Engineer: The target is an archaeal protein containing a large ribosomal subunit protein uL15/eL18 domain: MERKISKTKIEKRIQRKKDPFLVETIIKLKRTNPEVAKELAKPKRRWPAINLKDLSHVEGDTLVCGKILSAGDLESPKKIVAWSASDRAIEKIKESKGSFISLQEEIKKNPELNGLMVIR

The starting binder is a nanobody: QLQLVESGGGLVQAGGSLRLSCTASGFARLMGWFRQGPGKEREFVASINSGGGNTYYADSVKGRFTISRDNAKNTLYLQMNSLKSEDTAVYYCAASRLISLNGGREEDDYDYWGKGTRVTVSS

What is the site like?

Analyst: It is largely basic, with target K9, R13, K38, K42, R46 and R120, alongside acidic E35 and E39 and a hydrophobic strand, M117 to I119. The starting nanobody has no reliable pose. Numbering is sequential along each chain, with no antibody scheme. Every structure, gain, loss and neutral result here is a computational estimate, not a measurement.

Engineer: What do D108Q and D109M do in the binder's CDR3 loop?

Analyst: Predicted binding is weaker. Neither design has a dependable pose, so contacts cannot explain this, though removing acids may be costly against a basic site.

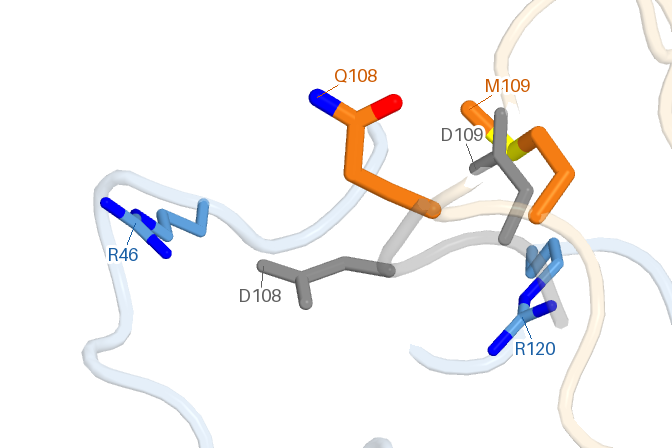
D108Q and D109M with target R46 and R120, showing old side chains in gray, new ones in orange and target residues in blue. These views use one predicted model apiece and draw its polar contacts as dashes; the text goes by what most predictions agree on, which may be fewer bonds.

Engineer: And I99L with Y110L, also in CDR3?

Analyst: This variant is a better predicted binder and becomes the reference. A pose emerges: binder L99 rests against target V58 and M117 and forms backbone-to-backbone hydrogen bonds with V118 and R120, much as neighboring strands do. Binder L110 makes a backbone hydrogen bond to target K38. Either mutation could be responsible.

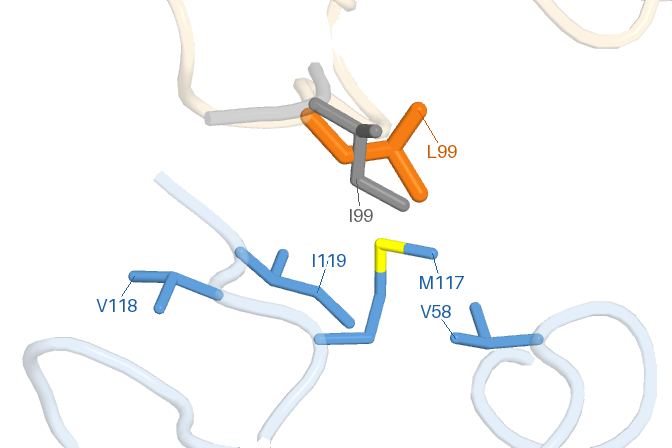
I99L with target V58, M117, V118 and I119.

Engineer: What about D109E and D111S?

Analyst: They are predicted to diminish binding, and the pose becomes uncertain. In the reference, binder D109 forms salt bridges with target K42 and R120, while binder D111 touches I5 and pairs with K38. Serine would relieve repulsion from target E39, but that apparently does not repay what is disturbed.

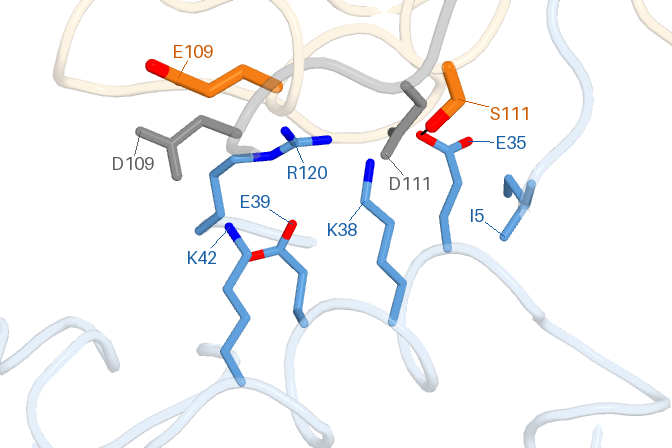
D109E and D111S with target I5, K38, E39, K42 and R120.

Engineer: How do R29N in CDR1 and N54R in CDR2 fare?

Analyst: Predicted binding is stronger, and both join the reference. Binder R29 lies against target M117, whereas N29 only grazes it, and position 54 has no lasting target contact either way. The contacts leave this gain unexplained.

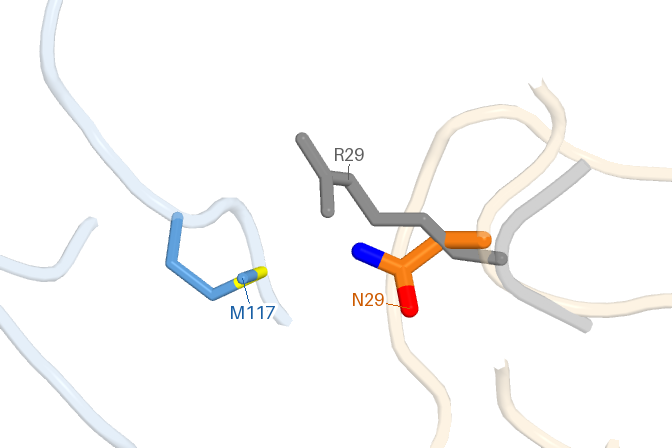
R29N beside target M117.

Engineer: Back in CDR3, what about R97N and L98Y?

Analyst: The pair is computed to be highly unfavorable. Binder R97 forms a salt bridge with target E35, and binder L98 nestles among E35, E39, V118 and R120. The variant cannot be placed reliably. Asparagine lacks the charge and tyrosine may fit poorly, but their effects cannot be separated.

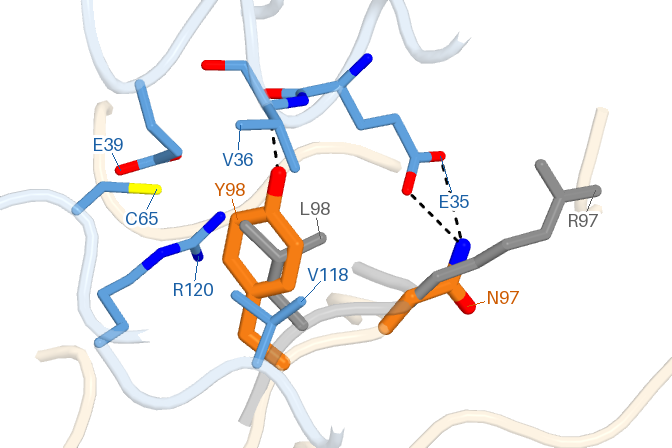
R97N and L98Y with target E35, E39, V118 and R120.

Engineer: What happens with S100L and L110E?

Analyst: Predicted binding is much weaker, with no settled pose. In the reference, binder S100 sits against target R120 and binder L110 bonds through backbone to K38. Leucine may crowd R120, or glutamate may be ill suited to position 110 despite the site's positive charge.

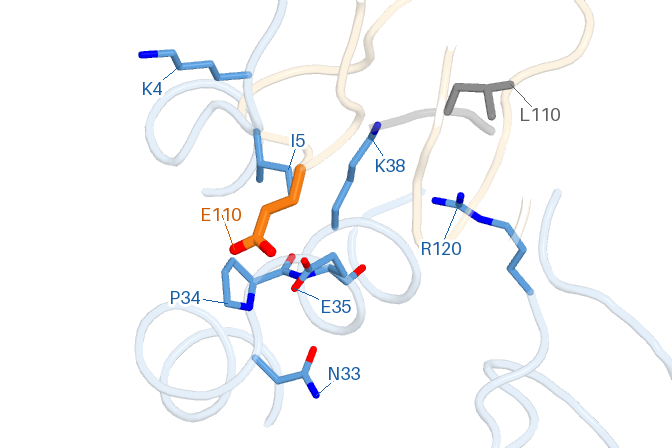
L110E, with the variant overlaid on the reference pose, near target K4, I5, E35, K38 and R120.

Engineer: And S96E with L110V?

Analyst: They are predicted to destabilize the complex greatly, leaving its arrangement unclear. Binder S96 hydrogen-bonds to target R120. Glutamate could attract that arginine but may be too long here, while beta-branched valine could distort the backbone that meets target K38.

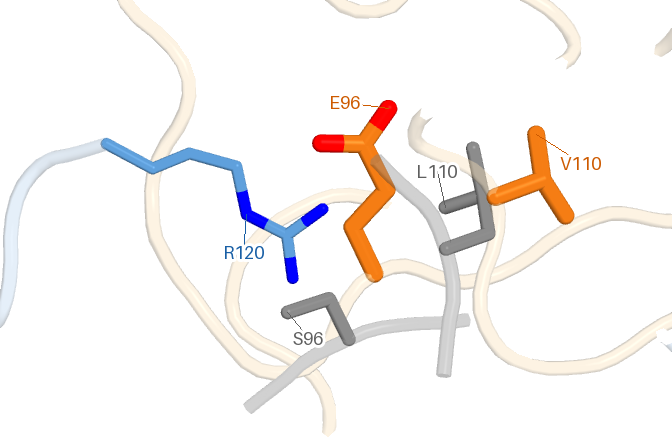
S96E and L110V with target R120.

Engineer: What about a mutation in each CDR: L30A, G51S and L110Y?

Analyst: That variant is a poorer predicted binder. Binder positions 30 and 51 make no consistent target contact before or after. Y110 loses the backbone bond to target K38 and merely brushes R120. Nearby, binder D108 loses its salt bridges to K9 and R13 and its backbone bond to K38, suggesting that the loop is displaced.

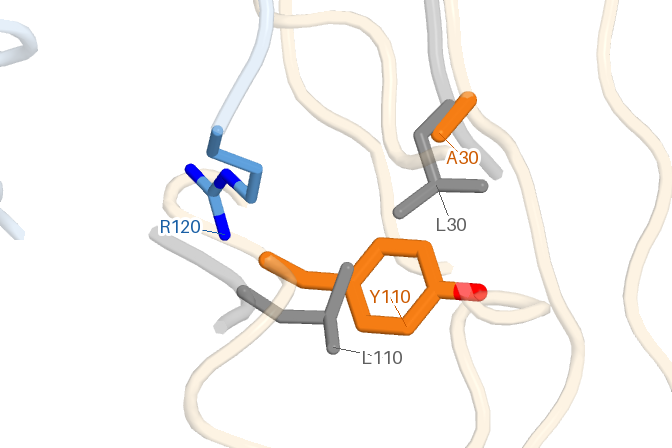
L30A and L110Y with target R120.

Engineer: How about R97Y and D109S?

Analyst: They are predicted to diminish binding sharply, and no trustworthy pose remains. Both remove charges used in salt bridges, from binder R97 to target E35 and from binder D109 to target K42. D109 also has a backbone bond to R120. Lost charge pairing is a plausible cause.

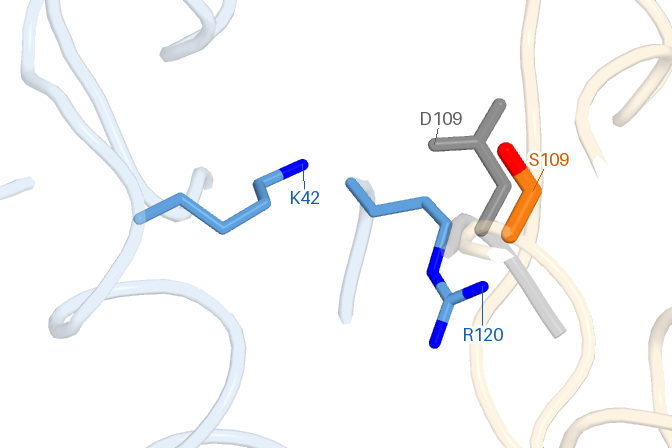
D109S with target K42 and R120.

Engineer: What do D108Q and L110W give?

Analyst: A far poorer predicted binder, without a clear pose. In the reference, binder D108 forms salt bridges with target K9, R13, K38 and R46, plus backbone bonds to K38 and K42. Neutral glutamine cannot replace that charge, and bulky tryptophan may upset the backbone bond from binder position 110 to K38.

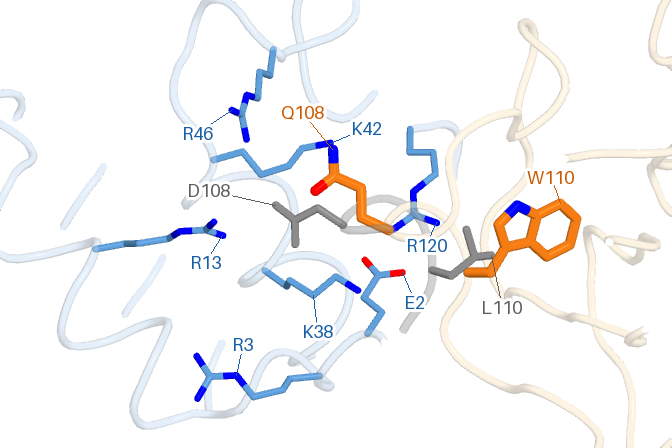
D108Q and L110W with target R13, K38, K42, R46 and R120.

Engineer: And L98F together with D109S?

Analyst: Predicted binding is about unchanged, so the reference stays. Binder F98 keeps leucine's partners and adds target V36. Binder S109 retains the backbone bond to R120 but loses the K42 salt bridge. The pose moves: binder R97 settles against target E35, S100 leaves R120, and D108 parts from K9 and R13. Added packing may offset these losses, so those salt bridges do not look indispensable.

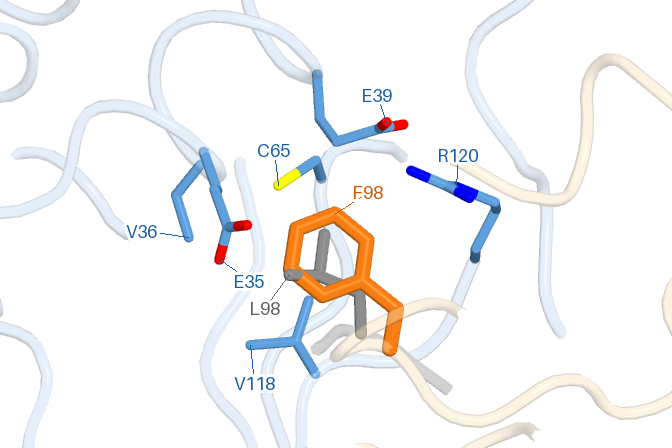
L98F with target E35, V36, E39, V118 and R120.

Engineer: What about D108E with L110Y?

Analyst: The combination is computed to be unfavorable. Binder E108 keeps only the R46 salt bridge, and its backbone bonding moves to target R120. Binder Y110 again loses the K38 bond and skims R120, while binder S100 and D109 lose their respective contacts with R120 and K42. Preserving charge may not be enough when the loop's geometry changes.

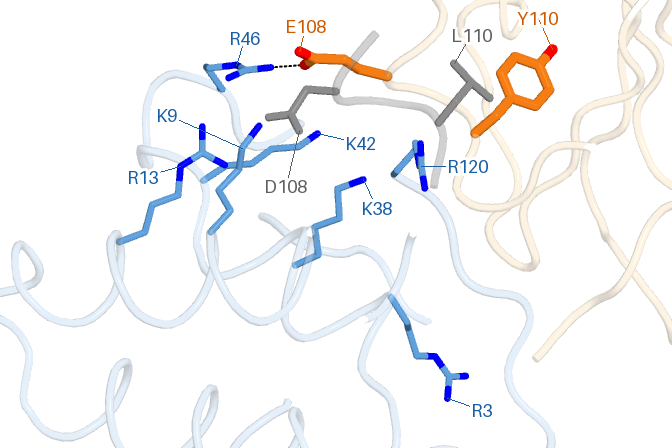
D108E and L110Y with target K9, R13, K38, K42, R46 and R120.

Engineer: How do L98V, S100D and R105Y fare?

Analyst: They are predicted to boost binding, and all enter the reference. Binder V98 trades contact with target E35 for I119, D100 adds a salt bridge to R120, and position 105 still has no stable contact. Elsewhere, binder L101 gains a backbone-to-backbone bond with target R120, R97 leans on E35, and D109 pairs with R46. Binder S96 and D111 lose their bonds to R120, and D108 its salt bridge to K38. A closer fit along the target's C-terminus may explain the gain, though no mutation is isolated.

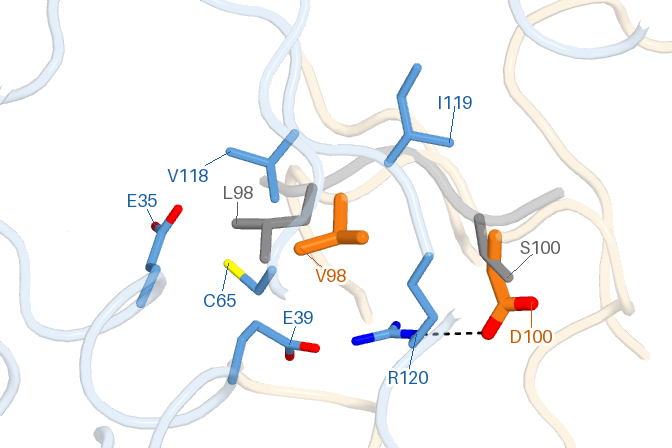
L98V and S100D with target E35, E39, V118, I119 and R120.

Engineer: What about R97Y, E106I and D108E?

Analyst: Predicted binding is far weaker, and the pose is unresolved. Binder E106 has only a glancing contact with target R46. The likelier costs are removing binder R97's salt bridge to E35 and lengthening D108, which engages target K9, R13 and R46.

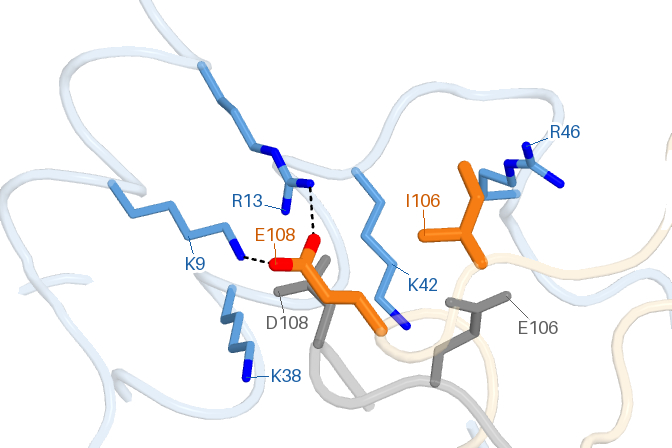
E106I and D108E with target K9, R13, K38, K42 and R46.

Engineer: And V98L with L110Y?

Analyst: They are predicted to destabilize the complex severely. Binder L98 lacks valine's contact with target I119, and Y110 exchanges the K38 backbone bond for faint contacts with K38 and R120. Binder D108 regains its K38 salt bridge, but D109 loses those to K42 and R46 and its packing against R120. The disturbance appears to spread along the loop.

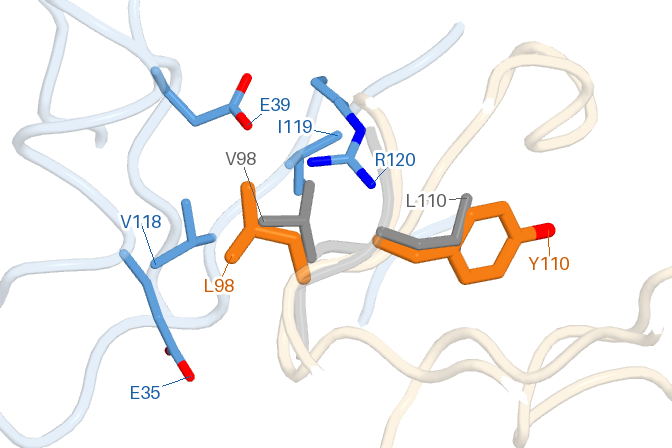
V98L and L110Y with target E35, E39, V118, I119 and R120.

Engineer: Which design is best overall?

Analyst: The one carrying R29N, N54R, L98V, I99L, S100D, R105Y and Y110L. It is a far better predicted binder than the start, with moderate confidence in its modelled interface: QLQLVESGGGLVQAGGSLRLSCTASGFANLMGWFRQGPGKEREFVASINSGGGRTYYADSVKGRFTISRDNAKNTLYLQMNSLKSEDTAVYYCAASRVLDLNGGYEEDDLDYWGKGTRVTVSS

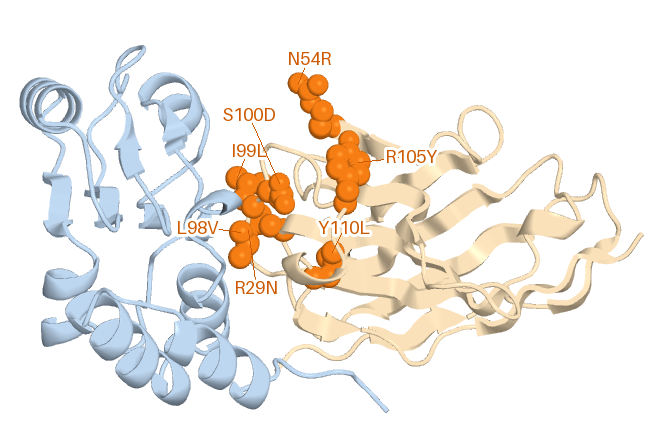
The whole final complex, with the target pale blue, the binder pale orange and side chains that differ from the start as orange spheres.

Engineer: What does this target want from a binder?

Analyst: The predictions favor a CDR3 that follows the target's C-terminal strand and complements the surrounding charges. Hydrophobic binder V98, L99 and L101 cover that strand, with L99 and L101 also pairing through backbone. Basic R97 meets target E35, as does binder Y112. Short acids suit the basic patches: binder D100 for target R120, D108 for K9, R13 and R46, D109 for K42 and R46, and D111 for K38. Leucine is favored at binder position 110, where the backbone bonds to target K38.

The predictions disfavor variants that remove the charge at binder position 97, neutralize or lengthen D108, or replace L110 with an aromatic residue, valine or glutamate. Serine at 109 is tolerated alongside F98. Since all these mutations come in combinations, each single-position preference remains an inference.